User: An arginine on a loop of the DksA C4-type domain-containing protein from Actinomycetota meets a row of acidic side chains on a minibinder. Here are the sequences.

Target: MDDPFDHIRARFSRLYEPYISIGKGWYPLLLELDAELTTIDPDLRYAQIKEKWGELRVYTTSDIDVVRAAIHRAEAKSRITCESCGAAGSMCKRGSWYRTLCESCAAESNYVPHQAR

Starting binder: GRLEELEREREELQRYHRRRLRRFERLLDRLEAGIEAGGPGAEVYRRLYRAVYAEAQEFIEDFFRAMDALDREIMRERLAQ

The two are predicted to dock like this:
Amino acid sequence: MDDPFDHIRARFSRLYEPYISIGKGWYPLLLELDAELTTIDPDLRYAQIKEKWGELRVYTTSDIDVVRAAIHRAEAKSRITCESCGAAGSMCKRGSWYRTLCESCAAESNYVPHQAR
Amino acid sequence: GRLEELEREREELQRYHRRRLRRFERLLDRLEAGIEAGGPGAEVYRRLYRAVYAEAQEFIEDFFRAMDALDREIMRERLAQ
């Protein structure tokens, strides 16, 4: 594995493939969330962790309100964090593809800001 | 409005998914215990485990299909602003 998520994969539900599909710019975001969730609900299992429509999406088995709130905060932060490098970013698009990227990373991959100011 | 309605529907679908997923997990736990007990009925427990696992997989596929449709609608609403 080329990412720092072995301990997170170990926490996946047996019903799910332990795929984690996010760019390196969001690695600290996920690691911080996992540490927080471990404190709140050590029995929590992951279902999916992925990027969808430029946002981090984290699905778990927990119905605890504090867990859901922590996940929502991390997902909200992902909407302003470049998925590629971790700098401040915003929603960008390339055709029908959406990513949250900083201006530099967007230019390198032919994405343009979608909600231009 | 419509965006808020779609987001509420998405939350409800996720709650339903979490409840059903926990139920499948508990059932699989009981069947796994039967397998690990190792008695002459272990093969029956293995067969039931596989059947329940397959049913859970169908449920999961249906859930993400529904979530994909909702996410597409929500994104369309957000961007059409």

What surrounds that arginine?

Expert: All structures here are computed, and each effect reflects how a prediction rates the interface rather than a measurement. The target's Arg14 forms salt bridges with Glu25, Asp29 and Glu32 on the binder's first helix. Beside it, the target's Leu15 and Tyr16 touch both binder helices. The starting binder is our first baseline.

User: The binder's Asp71, on the second helix, forms a salt bridge with the target's Arg57. What does D71E do?

Expert: It is predicted to be neutral, so the baseline stands. The longer glutamate makes the same bridge, suggesting some latitude in reach.

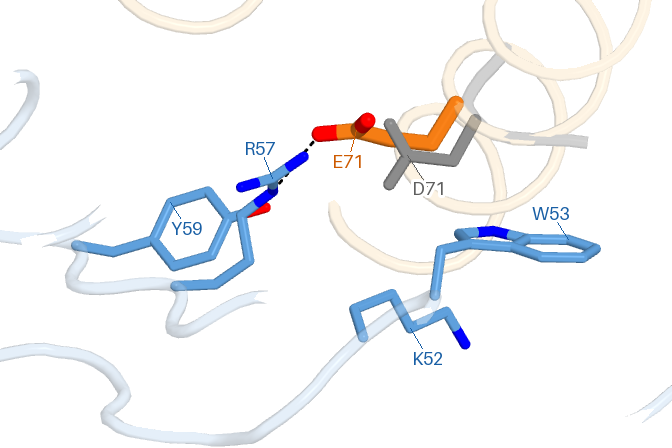
D71E beside the target's Lys52, Trp53, Arg57 and Tyr59, with the old side chain gray, the new one orange and target residues blue. Each close-up shows one of several predicted models, with close polar atoms joined by dashes; the text follows the consensus of the predictions, so the two can differ.

User: The binder's Arg22, on the first helix, pairs with the target's Asp63 and hydrogen-bonds to the Thr61 backbone. What about R22A?

Expert: The modelled interface holds level, and Arg22 stays. Alanine makes no lasting contact, so those interactions seem dispensable.

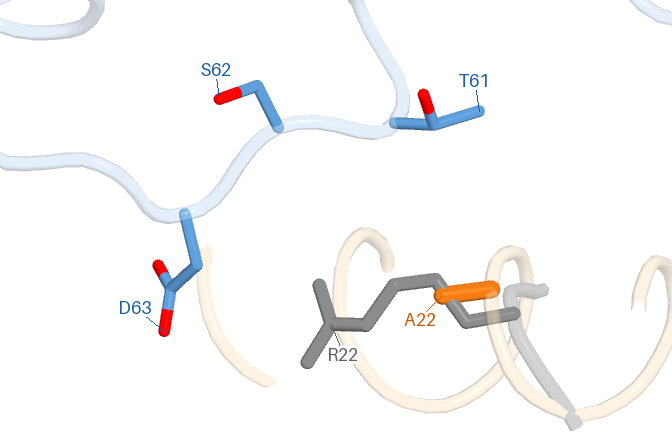
R22A with the target's Thr61, Ser62 and Asp63.

User: D29W replaces one of the acids paired with the target's Arg14. What happens?

Expert: Predicted binding is weaker, and the mutation is dropped. Tryptophan only grazes that arginine, which also loses a backbone hydrogen bond with the binder's Glu25 and packing with its Leu28. Trading charge for bulk probably unsettles the whole patch.

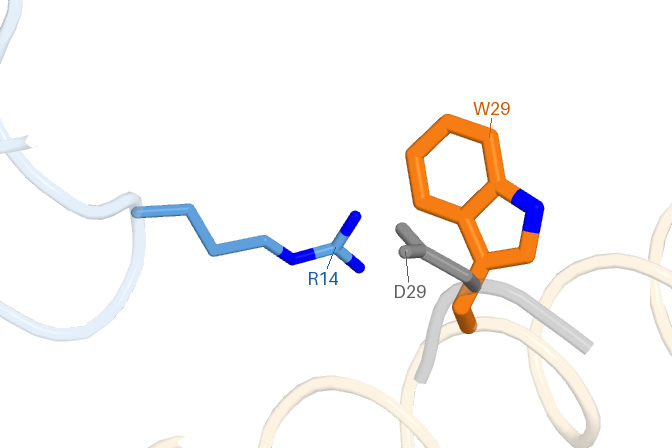
D29W with the target's Arg14.

User: The binder's Leu21, on the first helix, rests against the target's Leu15, Tyr16 and Thr61. How does L21I fare?

Expert: The modelled interface improves, making this the new baseline. Isoleucine keeps Leu15 and Tyr16 but leaves Thr61. Its branching may fit the hydrophobic patch better, though the contacts alone don't explain the gain.

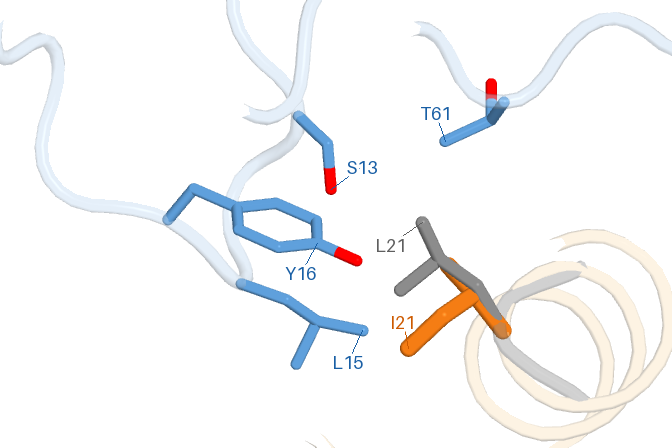
L21I with the target's Ser13, Leu15, Tyr16 and Thr61.

User: On the second helix, the binder's Phe64 lies against the target's Gln48 and Tyr59. What follows from F64D?

Expert: It is predicted to be beneficial and joins L21I in the baseline. Aspartate hydrogen-bonds to Gln48, so a small polar group may suit this spot better than a ring. Shifts elsewhere could also contribute: the binder's Arg19 gains a salt bridge with the target's Asp63, while its Gln14 and Met67 ease off Tyr59.

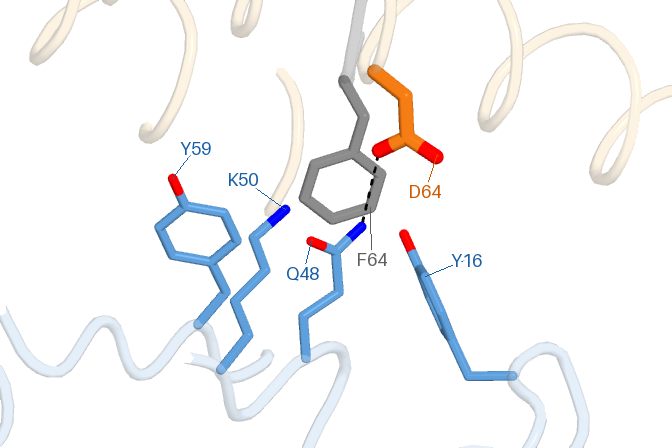
F64D with the target's Tyr16, Gln48, Lys50 and Tyr59.

User: The binder's Gln14 now only brushes the target's Tyr59, as its Phe24 does Leu15. What about Q14R+F24Y, both on the first helix?

Expert: Predicted binding is stronger, and both mutations enter the baseline. The binder's new Arg14 packs against Tyr59, hydrogen-bonds to the target's Val58 backbone and pairs with Glu75, despite the like charge of Arg57 nearby. The binder's Glu11 gains a hydrogen bond to the target's His72, while Tyr24 remains peripheral. The arginine is a plausible cause, but neither mutation is tested alone.

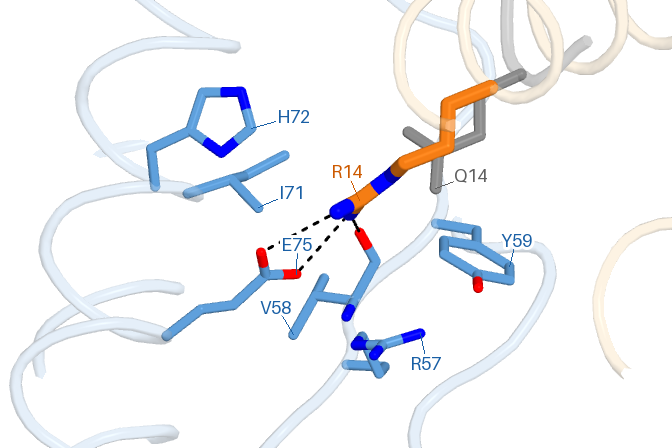
Q14R with the target's Arg57, Val58, Tyr59, Ile71, His72 and Glu75.

User: Near the binder's C-terminus, Arg78 forms a salt bridge with the target's Glu55. Does R78K matter?

Expert: The effect is predicted to be neutral, leaving the baseline as it is. Lysine loses that bridge, while its backbone hydrogen-bonds to that of the target's Arg117. New contacts may offset the loss.

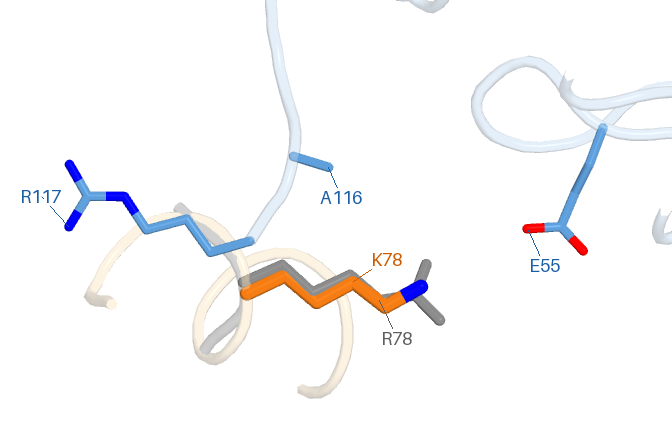
R78K with the target's Glu55, Ala116 and Arg117.

User: The binder's Arg18 packs on the target's Thr61 and pairs with Asp63, close to positively charged Arg68. How about R18H?

Expert: The modelled interface deteriorates, so Arg18 stays. Histidine touches Asp63 and hydrogen-bonds to the target's Ser62 backbone, but the salt bridge disappears, as does the binder's Arg22 hydrogen bond to Thr61. A shorter, mostly uncharged side chain probably serves this loop less well.

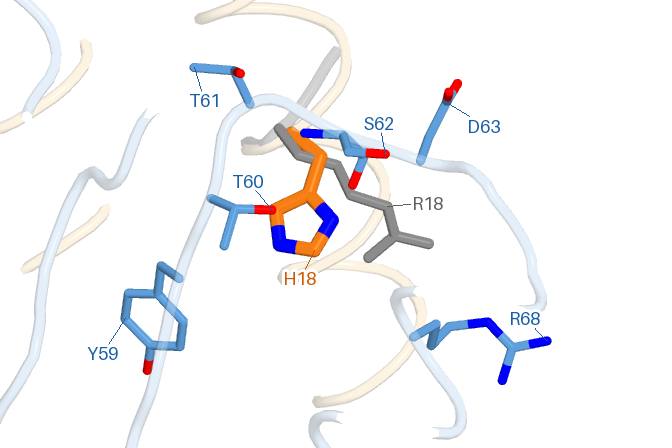
R18H with the target's Tyr59, Thr60, Thr61, Ser62, Asp63 and Arg68.

User: The binder's Ala56, on the second helix, touches the target's Leu15. What does A56S change?

Expert: Predicted binding is about the same, and so the baseline remains. Serine keeps the contact, presumably because it is also small.

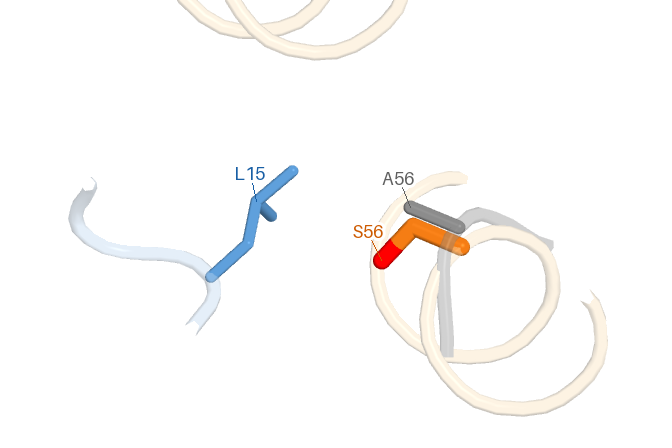
A56S with the target's Leu15.

User: The binder's Glu11 hydrogen-bonds to the target's His72, and its Asp71 now pairs with both Lys52 and Arg57. What about E11T+D71N?

Expert: This pair is predicted to be strongly deleterious and is discarded. Threonine has no stable partner, and asparagine merely skims the target's Trp53 and Arg57. Since glutamate is tolerated at 71, lost charge is a reasonable suspect, but either mutation could be responsible.

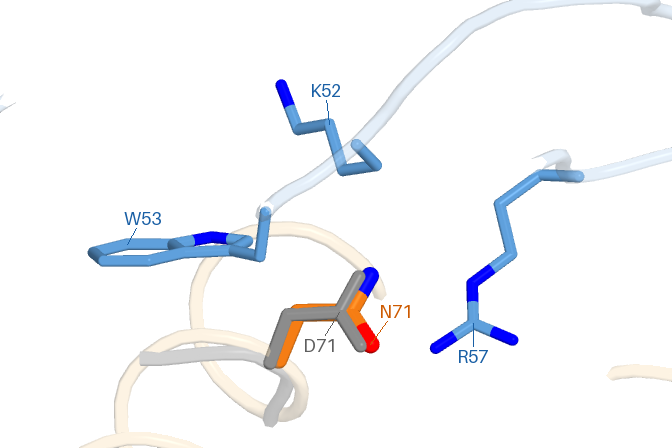
D71N with the target's Lys52, Trp53 and Arg57.

User: The binder's Arg14 and Phe63 both pack against the target's Tyr59, with the arginine also reaching Val58 and Glu75. How does R14L+F63L do?

Expert: Predicted binding is weaker, so neither is kept. Leucine at 14 still touches Tyr59 but cannot make the polar contacts, and leucine at 63 loses touch with the target. Either loss might account for the decline.

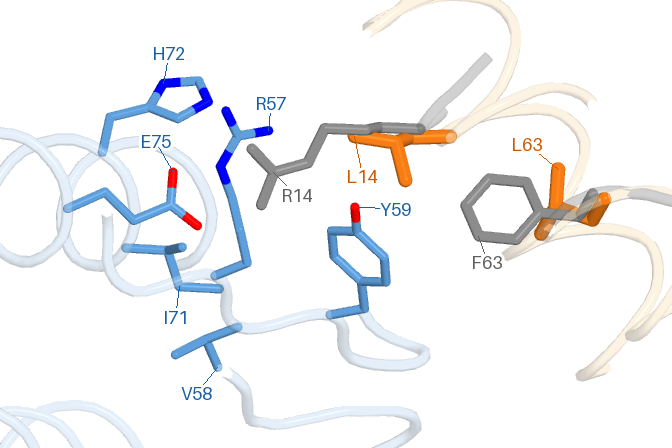
R14L+F63L with the target's Arg57, Val58, Tyr59, Ile71, His72 and Glu75.

User: In this baseline, the binder's Arg22 hydrogen-bonds to the target's Thr61 backbone. And R22N?

Expert: The modelled interface is essentially unchanged, and the baseline stands. Asparagine keeps that bond and packs on Thr61. Together with the alanine result, this suggests a permissive position.

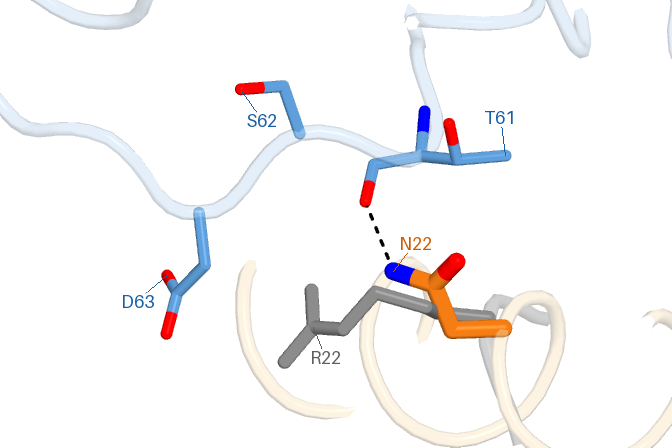
R22N with the target's Thr61, Ser62 and Asp63.

User: The binder's Arg19 packs against the target's Asp63 and forms a salt bridge with it. What comes of R19I?

Expert: It is predicted to be neutral and is not carried forward. Isoleucine retains the packing, and the binder's Arg15 picks up a bridge to Asp63, perhaps compensating.

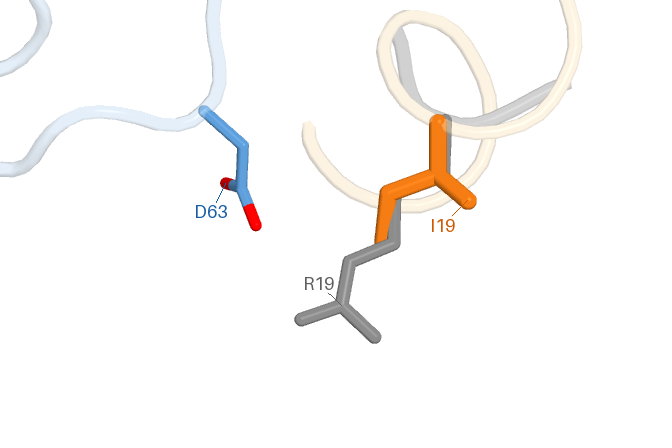
R19I with the target's Asp63.

User: R14M+I21F changes the binder's arginine at the target's Val58, Tyr59 and Glu75, and its isoleucine at Leu15 and Tyr16. What is the result?

Expert: The modelled interface deteriorates sharply, and the baseline is retained. Methionine keeps only Tyr59. Phenylalanine adds contacts with the target's Ser13, Ala47 and Thr61, but the binder's Glu25 loses backbone hydrogen bonds with the target's Arg14. The ring may crowd that loop, though its effect cannot be separated from losing the binder's arginine.

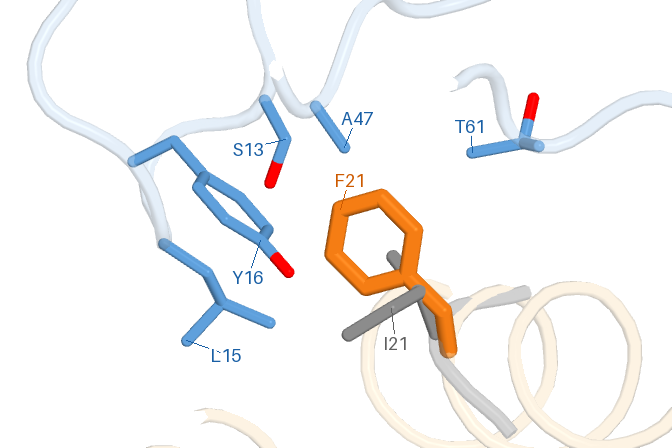
I21F with the target's Ser13, Leu15, Tyr16, Ala47 and Thr61.

User: On the second helix, the binder's Asp68 pairs with the target's Lys52. What about D68N?

Expert: Predicted binding hardly moves, so Asp68 stays. Asparagine hydrogen-bonds to Lys52, which seems sufficient, perhaps because the binder's Asp71 also supplies a countercharge.

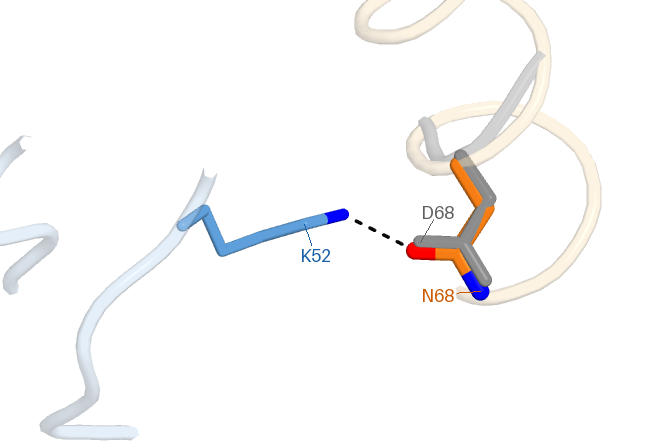
D68N with the target's Lys52.

User: The binder's Ile60 packs against the target's Tyr16, and its Leu79 against His114. How does I60E+L79H fare?

Expert: The combination is predicted to be deleterious and is set aside. Glutamate hydrogen-bonds to the target's Tyr16 and Gln48, while histidine bonds to His114 and packs on Tyr98. However, the binder's Ile21 loses contact with the target's Leu15. A charge beside that hydrophobic patch may be costly, but neither mutation is isolated.

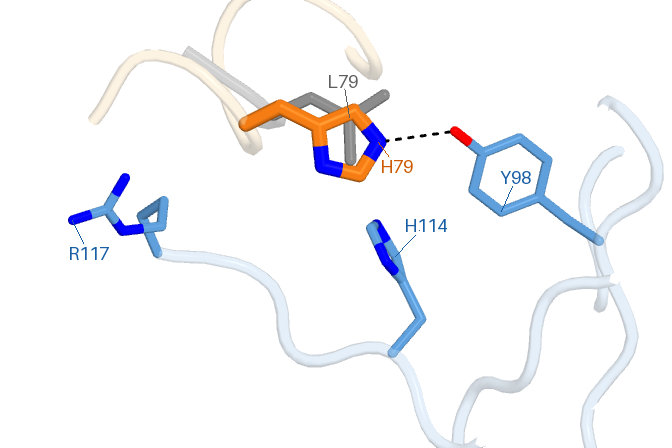
L79H with the target's Tyr98, His114 and Arg117.

User: Which design is best overall, and what does this target want?

Expert: The best carries Q14R+L21I+F24Y+F64D. Its modelled interface improves greatly on the start and is predicted with confidence.

Final binder: GRLEELEREREELRRYHRRRIRRYERLLDRLEAGIEAGGPGAEVYRRLYRAVYAEAQEFIEDFDRAMDALDREIMRERLAQ

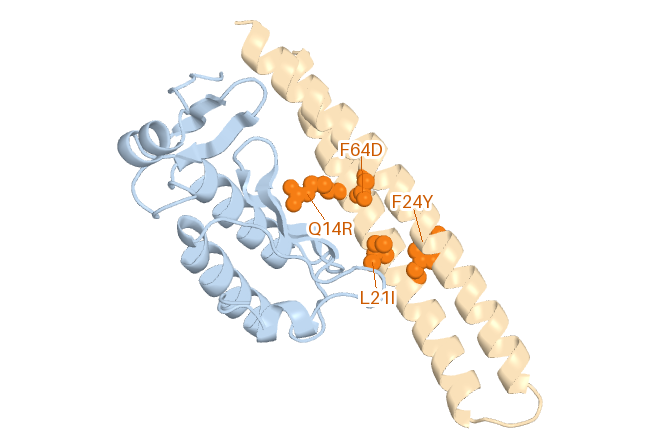
The final complex, with the target pale blue, the binder pale orange and side chains that differ from the start as orange spheres.

The predictions favor acids around the target's Arg14, notably the binder's Asp29, and compact hydrophobic packing on Leu15 and Tyr16, with isoleucine preferred to leucine at binder position 21. They also favor the binder's Asp64 facing the target's Gln48, and its Arg18 facing Asp63.

On evidence from paired mutations only, they support keeping the binder's Arg14 near the target's Glu75, Glu11 near His72, Phe63 on Tyr59, Ile60 on Tyr16, and an acid at 71 for Lys52 and Arg57. Binder positions 19, 22, 56, 68 and 78 tolerate the substitutions tried.

The predictions argue against tryptophan at 29 and histidine at 18 and, less certainly, against an aromatic ring at 21, a hydrophobic residue at 14 or a charge at 60.